# A nanobody against a bacterial ribosomal subunit interface protein

The nanobody covered a largely helical surface of its target, a bacterial ribosomal subunit interface protein. One helix offered a patch of small and nonpolar residues flanked by polar and charged ones, while the start of a second helix and nearby strands and loops completed the site.

Target sequence: MQVQFNTDESVEGHEAMSQHAEEVVQRVLGRFGEQITRVEIHVSDVNGNKPGDNDKRCLMEARLAGRQPIAVTELAGSVHQAIDGAAQKLKRSVDSTLAKLADRRTPVSMPEDLPESPAD

Starting nanobody sequence: QVQLQESGGGLVQAGGSLRLSCTTSGFTSSYLSPSWFRQAPGEEREFVGRISFESGTTRYADSVKGRFTISRDNAKNTFYLQMNSLKTEDTAVYYCAAFDFDEFKVYWGQGTQVTVSS

Folding the sequences together gives this model.
Amino acid sequence: MQVQFNTDESVEGHEAMSQHAEEVVQRVLGRFGEQITRVEIHVSDVNGNKPGDNDKRCLMEARLAGRQPIAVTELAGSVHQAIDGAAQKLKRSVDSTLAKLADRRTPVSMPEDLPESPAD
Amino acid sequence: QVQLQESGGGLVQAGGSLRLSCTTSGFTSSYLSPSWFRQAPGEEREFVGRISFESGTTRYADSVKGRFTISRDNAKNTFYLQMNSLKTEDTAVYYCAAFDFDEFKVYWGQGTQVTVSS
């Protein structure tokens, strides 16, 4: 699973964030290593007016082998929170997508027995 | 006020050892990734090594692997660069730096001179 990281900060900031983002992605998403070929990450400061106003944004996109990519966005008050939150959102989206593909037997539908009005 | 202060630089003979310290103050964040950089005269600033705040994983430039070690002591707000088997090519001004994951910002020390004589 390859990780690509982008930010508009200095080389030193870019390298520190890239190392951290790789560690988070491997920890949170590493079990999907056969399904995810690449994770692309972009971190930016959206506002910068006040600390703690959720002015850090992390966009994460997972490229799945043979499928459409999944993208999420997280806003948080700090860089590490934005990265963690985006990784967890991405994990939930990947889990849900793979679960739906594994369990495509029958949609749940009640054609004759409605919950509230079975007499009709 | 955020400050980084290097110490421990000086003159040392090739093959010798030296330990640099970087004391941090004024940070409100516990999410700092400390790093060391160096710059020889007429050259660009070069990455030396970094320690991750979360995992403690270290990364080093190829030129120093096996000879230099980064460590930190959070109780003293200090991180270190242990330099062994020093070479004349290691002569440079050494800078500590810290990336603050809360502030989205890099902070730099003033630098300390390390001179390795043959």
């Amino acid at each position: 699973m390859q990780v690509q990281f982008n930010t508009d900060e200095s080389v030193e900031g870019h390298e520190a964030m890239s190392q951290h983002a790789e560690e988070v992605v491997q920890r949170v998403l590493g079990r999907f290593g056969e399904q995810i070929t690449r994770v692309e990450i972009h971190v930016s400061d959206v506002n910068g007016n006040k600390p703690g106003d959720n002015d850090k944004r992390c966009l994460m996109e997972a490229r799945l082998a043979g499928r459409q990519p999944i993208a999420v966005t997280e806003l948080a008050g700090s860089v590490h929170q934005a990265i963690d939150g985006a990784a967890q959102k991405l994990k939930r989206s990947v889990d849900s997508t793979l679960a739906k593909l594994a369990d495509r037997r029958t949609p749940v539908s009640m054609p004759e027995d409605l919950p509230e009005s079975p007499a009709d | 006020q955020v400050q980084l202060q290097e110490s421990g630089g000086g003159l040392v003979q090739a093959g010798g050892s030296l330990r640099l310290s970087c004391t941090t103050s004024g940070f409100t964040s516990s999410y700092l990734s400390p790093s060391w950089f160096r710059q020889a005269p007429g050259e660009e600033r070069e990455f030396v090594g970094r320690i991750s705040f979360e995992s403690g994983t270290t990364r080093y430039a190829d030129s120093v692997k096996g000879r230099f070690t980064i460590s930190r002591d959070n109780a003293k707000n200090t991180f270190y660069l242990q330099m062994n088997s020093l070479k004349t090519e290691d002569t440079a001004v050494y800078y500590c730096a810290a990336f603050d994951f809360d502030e989205f910002k890099v902070y730099w020390g003033q630098g300390t001179q390390v001179t390795v004589s043959s």

All structures and binding outcomes described here were computed predictions, not measurements. Numbering runs sequentially along each chain and follows no antibody scheme.

In the starting design, three CDR3 phenylalanines, F99, F101 and F104, surrounded the target's M17. CDR2 met the polar stretch of the same helix, including Q19, E22 and E23, and the nanobody's framework residues F37 and W108 rested against the target's E12. Each mutant was compared with the baseline, the best design up to that point.

## Mutant 1: F99G

Predicted affinity fell sharply with F99G in CDR3. The phenylalanine ring had lain across the target's G13, A16 and M17, where two small residues let a broad side chain approach the helix closely. Glycine would leave that patch uncovered and loosen the loop. Either effect could explain the loss, although the mutant could not be placed reliably on the target.

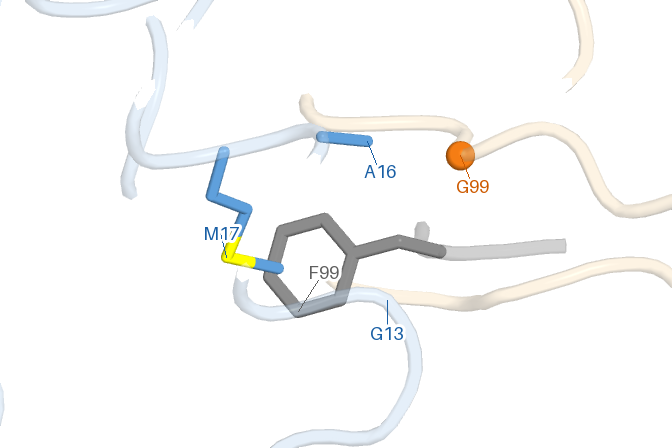
F99G is shown with the old side chain in gray, the new residue in orange, and target residues G13, A16 and M17 in blue. These views use one predicted model apiece and draw its polar contacts as dashes; a bond that most other predictions lack is treated as absent in the text.

## Mutant 2: R59S and F99I

Combining R59S in CDR2 with F99I in CDR3 gave a poorer predicted binder. R59 had touched the target's Q19 and formed a salt bridge with E22, a distance serine cannot span. Isoleucine kept position 99 hydrophobic, but its branched shape may cover the helix less well than a flat ring. The bound arrangement was uncertain, and the two effects could not be separated.

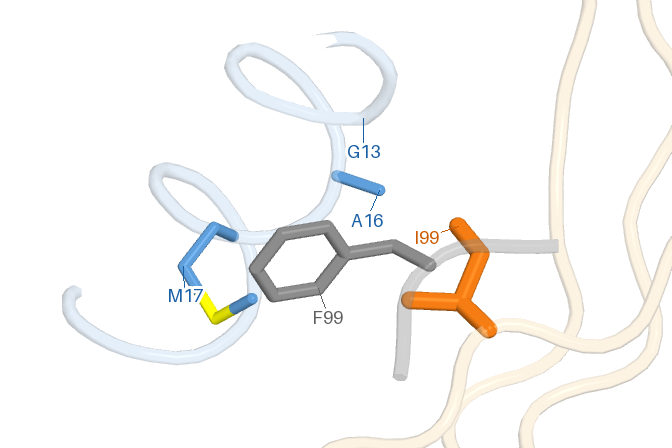
F99I is shown beside target residues G13, A16 and M17.

## Mutant 3: S33F and R50Y

The mutant carrying S33F in CDR1 and R50Y in CDR2 was far inferior by the score. S33 had only grazed the target's A16, while R50 had lain along E15, A16 and Q19. No dependable complex emerged, but two aromatic rings aimed at the same part of the helix may have crowded it.

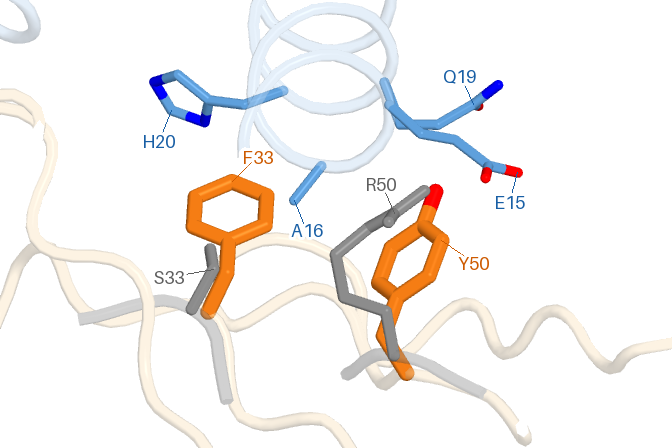
R50Y and S33F appear with target residues E15, A16, Q19 and H20.

## Mutant 4: R59D and F101G

R59D in CDR2 with F101G in CDR3 was predicted to be very harmful. F101 had bridged the two target helices, contacting M17, H20, V79 and H80 and making a backbone hydrogen bond with V79. Glycine removed the ring, while aspartate at nanobody position 59 could have repelled the target's E22. Both explanations remained inferences, since the mutant's placement was unresolved.

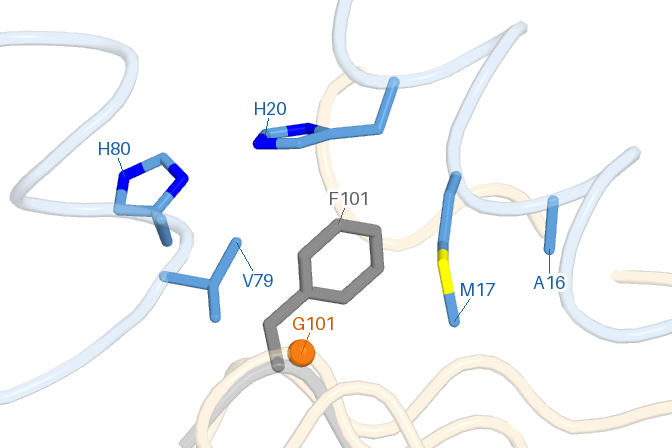
F101G is shown among target residues A16, M17, H20, V79 and H80.

## Mutant 5: S52T

S52T in CDR2 left predicted affinity about the same. Threonine retained a hydroxyl group and, like serine, hydrogen-bonded to the target's E23. It also touched the target's Q19, and the nanobody's F53 gained contact with the target's H80. The extra packing brought no clear benefit, so the baseline kept serine.

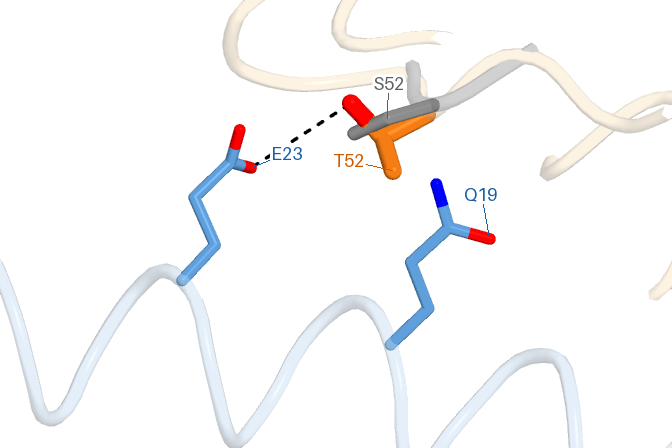
S52T is shown with target residues Q19 and E23.

## Mutant 6: T57R

The CDR2 mutation T57R was predicted to be harmless, with no evident gain. Both residues made a backbone hydrogen bond to the target's Q19, and arginine found no further partner. A contact made through the main chain can be indifferent to the side chain, which probably explained the tolerance. The mutation was not carried forward.

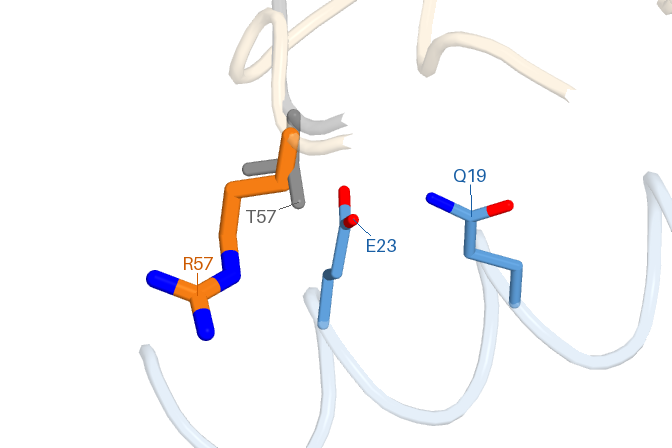
T57R appears beside target residues Q19 and E23.

## Mutant 7: R50H, F99Y and F101H

R50H in CDR2, together with F99Y and F101H in CDR3, produced a much poorer predicted binder. R50 had paired with the target's E15, and both phenylalanines had pressed against its M17. Their replacements were still aromatic but more polar, which may have made burial against methionine costly. With no trustworthy complex and three simultaneous mutations, none could be singled out.

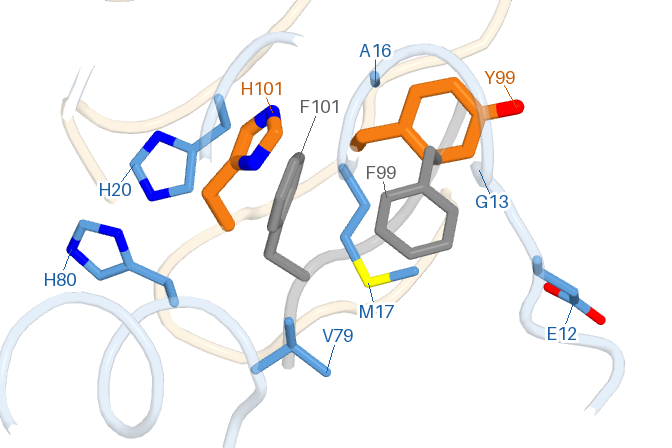
F101H and F99Y are shown with target residues including G13, A16, M17, H20, V79 and H80.

## Mutant 8: R59K, D102S and F104Y

Predicted affinity fell when R59K in CDR2 was combined with D102S and F104Y in CDR3. On the target, R59 had reached Q19 and E22, D102 had hydrogen-bonded to S78 and H80, and F104 had nestled among E9, M17, V43, D45, K56 and V79. A tyrosine hydroxyl might fit poorly in that partly hydrophobic pocket, and serine might miss the aspartate's partners. The new geometry was too uncertain to check either idea.

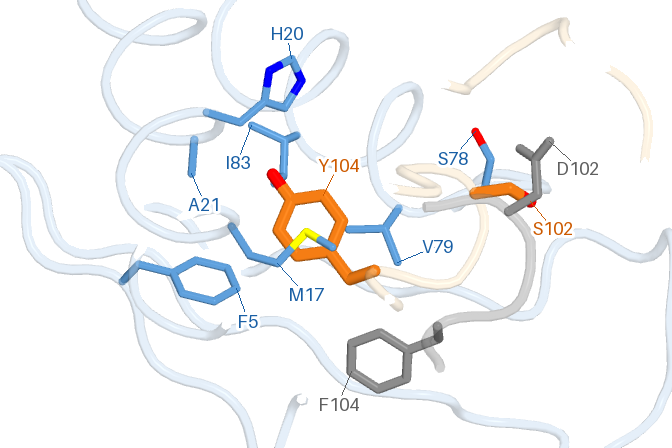
F104Y and D102S appear with target residues including F5, M17, S78, V79 and I83.

## Mutant 9: Y31A and S33D

The CDR1 pair Y31A and S33D was predicted to be strongly harmful. Y31 had leaned on the target's H80, and S33 had sat at the edge of its A16. Alanine removed the aromatic surface, while aspartate may have forced a charge against a nonpolar spot. No reliable binding mode was found, and the starting design remained the baseline.

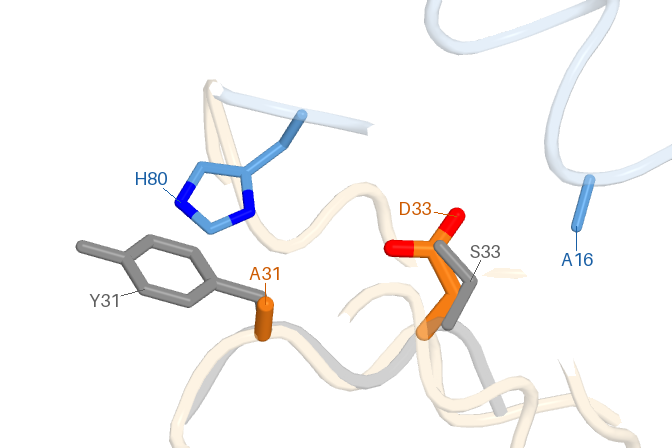
Y31A and S33D are shown near target residues A16 and H80.

## Mutant 10: R50H and T58A

Predicted affinity rose with R50H and T58A in CDR2, and both entered the baseline. Histidine gave up arginine's salt bridge with the target's E15 but preserved the packing against A16 and Q19 and the hydrogen bond to Q19. The nanobody's framework residue F47 now touched the target's E15, perhaps because the shorter side chain made room. Position 58 had no persistent target contact before or after, but an indirect contribution from T58A could not be excluded.

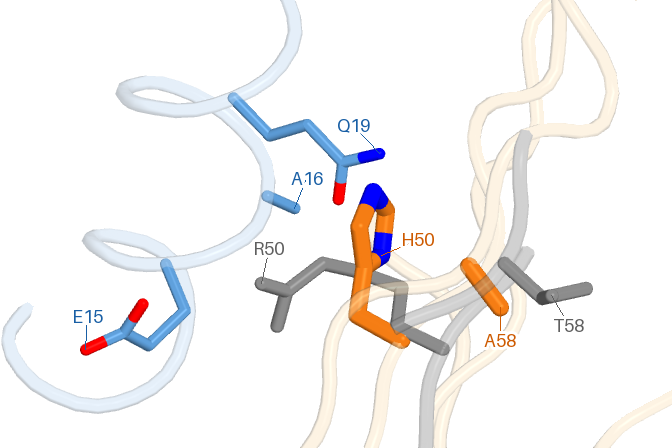
R50H and T58A are shown with target residues E15, A16 and Q19.

## Mutant 11: F53Y, R59S and D102A

Adding F53Y and R59S in CDR2 and D102A in CDR3 made the design far inferior by the score. In the baseline, F53 had contacted the target's H20, R59 its Q19 and E22, and D102 its S78 and H80. Alanine cannot make a side-chain hydrogen bond to H80, and serine offers little packing surface, so two regions may have weakened together. The complex was too poorly defined to apportion the loss.

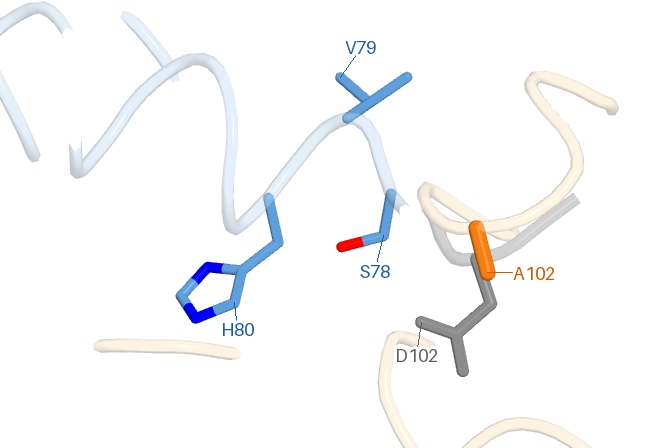
D102A appears beside target residues S78, V79 and H80.

## Mutant 12: E103D

E103D in CDR3 gave a better predicted binder and became the baseline. Glutamate had made no lasting contact, whereas aspartate, shorter by one methylene group, formed a salt bridge with the target's K56. It also lay near the target's negatively charged D45, but the attraction apparently outweighed that repulsion. Since the charge was unchanged, its placement was the likely source of the gain.

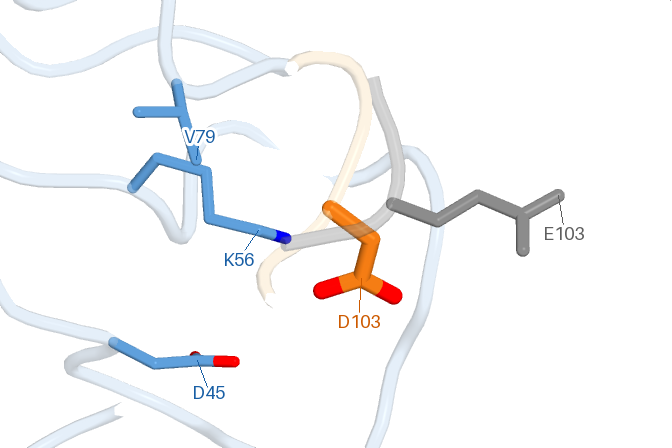
E103D is shown with target residues D45, K56 and V79.

## Mutant 13: V106T

V106T in CDR3 was predicted to be harmful, so the baseline stood. Threonine resembles valine in shape and still rested against the target's E12. Elsewhere, F101 lost a backbone hydrogen bond it had made to the target's H80, and F104 lost contact with the target's S44. Exchanging a methyl group for a hydroxyl may therefore have shifted how the loop sat.

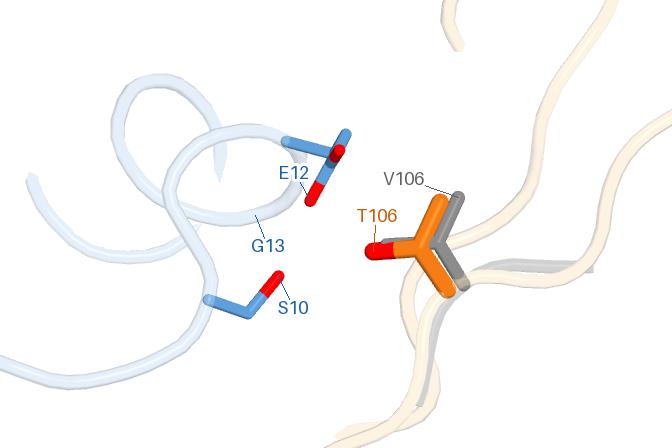
V106T appears with target residues S10, E12 and G13.

## Mutant 14: Y31E, F53W and T57R

Predicted affinity fell steeply with Y31E in CDR1 plus F53W and T57R in CDR2. E31 still touched the target's H80 and added a hydrogen bond to it. W53, however, lost the phenylalanine's contact with the target's H20, and F101 lost its backbone bond to the target's H80. T57R kept its backbone contact and had been neutral alone, which suggested that the bulkier ring, the new charge or both were responsible.

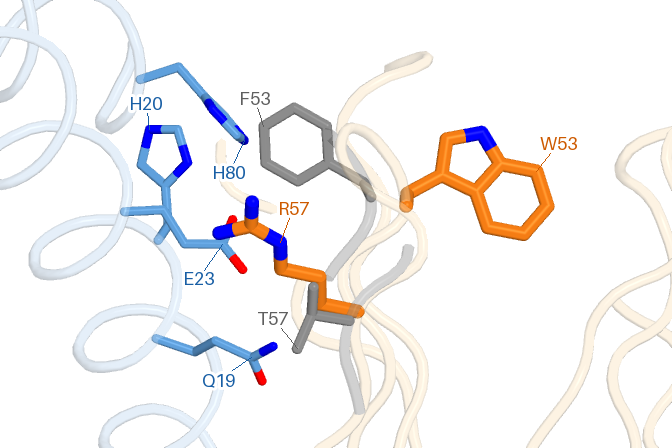
T57R and F53W are shown with target residues Q19, H20, E23 and H80.

## Mutant 15: S30D, R59H and V106T

The combination of S30D in CDR1, R59H in CDR2 and V106T in CDR3 was superior by the score, and all three were carried forward. H59 still packed against the target's Q19 and exchanged the salt bridge with E22 for hydrogen bonds to Q19 and E23. The nanobody's H50 and T57 lost their own hydrogen bonds to Q19. Its D102 gained one to the target's H80, and its E54 came near the like-charged target residue E23.

Position 30 stayed clear of the target, and position 106 stayed against the target's E12. Since V106T alone had lowered predicted affinity, the new histidine bonds were a plausible source of the gain, though S30D was never tested separately.

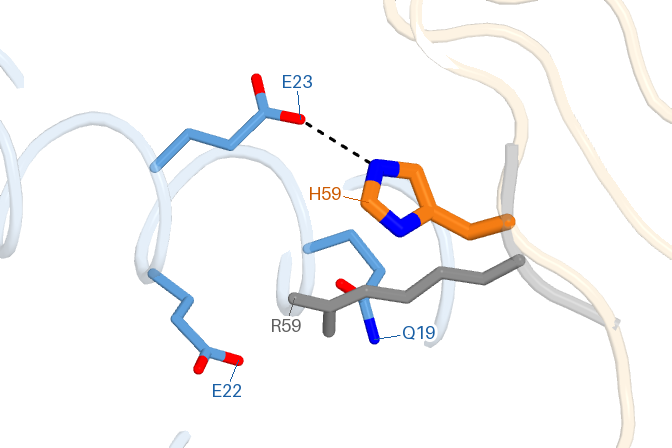
R59H is shown beside target residues Q19, E22 and E23.

## Mutant 16: F53P and F101L

F53P in CDR2 with F101L in CDR3 yielded a far poorer predicted binder. Proline no longer reached the target's H20. Leucine kept contact with the target's A16, M17 and H20 but lost both packing and backbone hydrogen bonds at V79 and H80, as though it were too small to span the two helices. The salt bridge from D103 to the target's K56 also disappeared. New contacts from Y31 to the target's H20 and from D102 to its S78 evidently did not compensate.

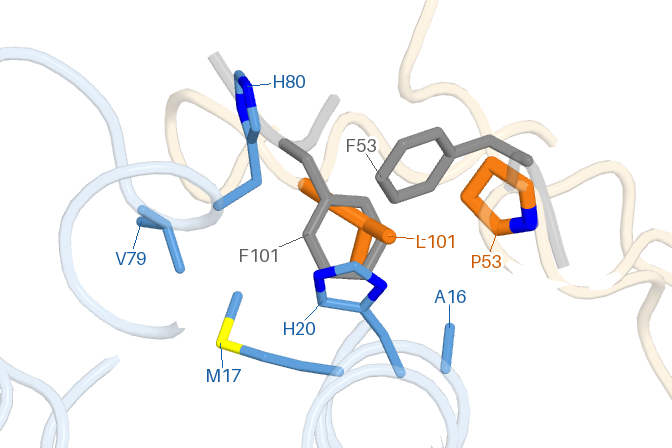
F101L and F53P appear with target residues A16, M17, H20, V79 and H80.

## Mutant 17: H59R and D103S

H59R in CDR2 with D103S in CDR3 was predicted to be very harmful. Arginine restored the salt bridge with the target's E22, and H50 regained its bond to the target's Q19, but the hydrogen bonds of H59 were gone. Serine did not engage the target's K56, and both F101 and D102 lost hydrogen bonds to the target's H80. The result fitted a useful role for H59 and D103 without revealing the share of each.

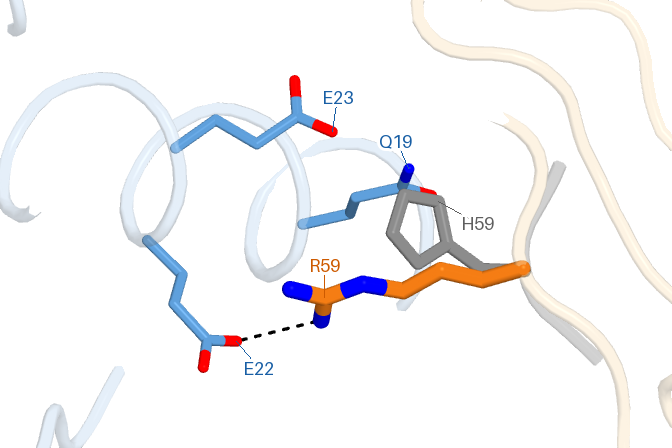
H59R is shown with target residues Q19, E22 and E23.

## The final design

Mutant 15 was the best design overall, carrying S30D, R50H, T58A, R59H, E103D and V106T. It was a far better predicted binder than the starting nanobody, and its interface was modelled with moderate confidence.

Final nanobody sequence: QVQLQESGGGLVQAGGSLRLSCTTSGFTSDYLSPSWFRQAPGEEREFVGHISFESGTAHYADSVKGRFTISRDNAKNTFYLQMNSLKTEDTAVYYCAAFDFDDFKTYWGQGTQVTVSS

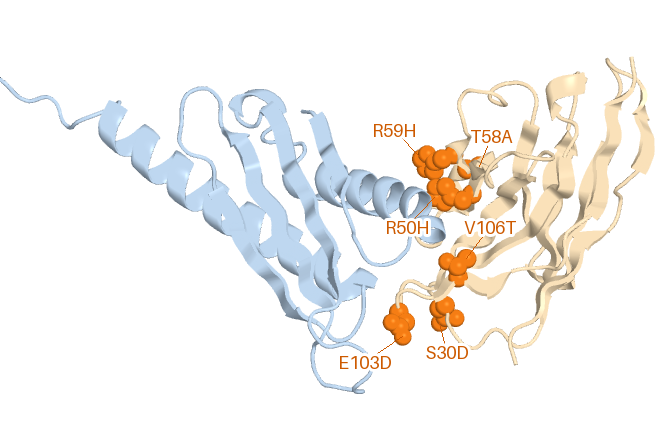
The final complex is shown with the target in pale blue, the nanobody in pale orange, and side chains that differ from the start as orange spheres.

## What this target wants from a binder

The predictions favored a core of phenylalanines around the target's M17, with F99 covering the small helix residues, F101 joining the two helices, and F104 reaching toward the strands. Every mutant with a smaller or more polar residue at these positions fared worse, although only F99G was tested alone.

Around that core, the predictions favored well-placed polar side chains. Aspartate at nanobody position 103, paired with the target's K56, was the clearest case, and mutants that replaced the neighboring D102 lost ground. Histidines at nanobody positions 50 and 59, both against the target's Q19, each arrived in an improved combination, so the original arginine salt bridges appeared dispensable. Position 52 accepted serine or threonine, and position 57 tolerated arginine.

On the less direct evidence of combined mutations, the predictions also favored keeping the nanobody's Y31 and F53 against the target's histidines and avoiding bulk or charge at position 33. At position 106, valine was preferred in the only direct comparison, even though the final design carried threonine.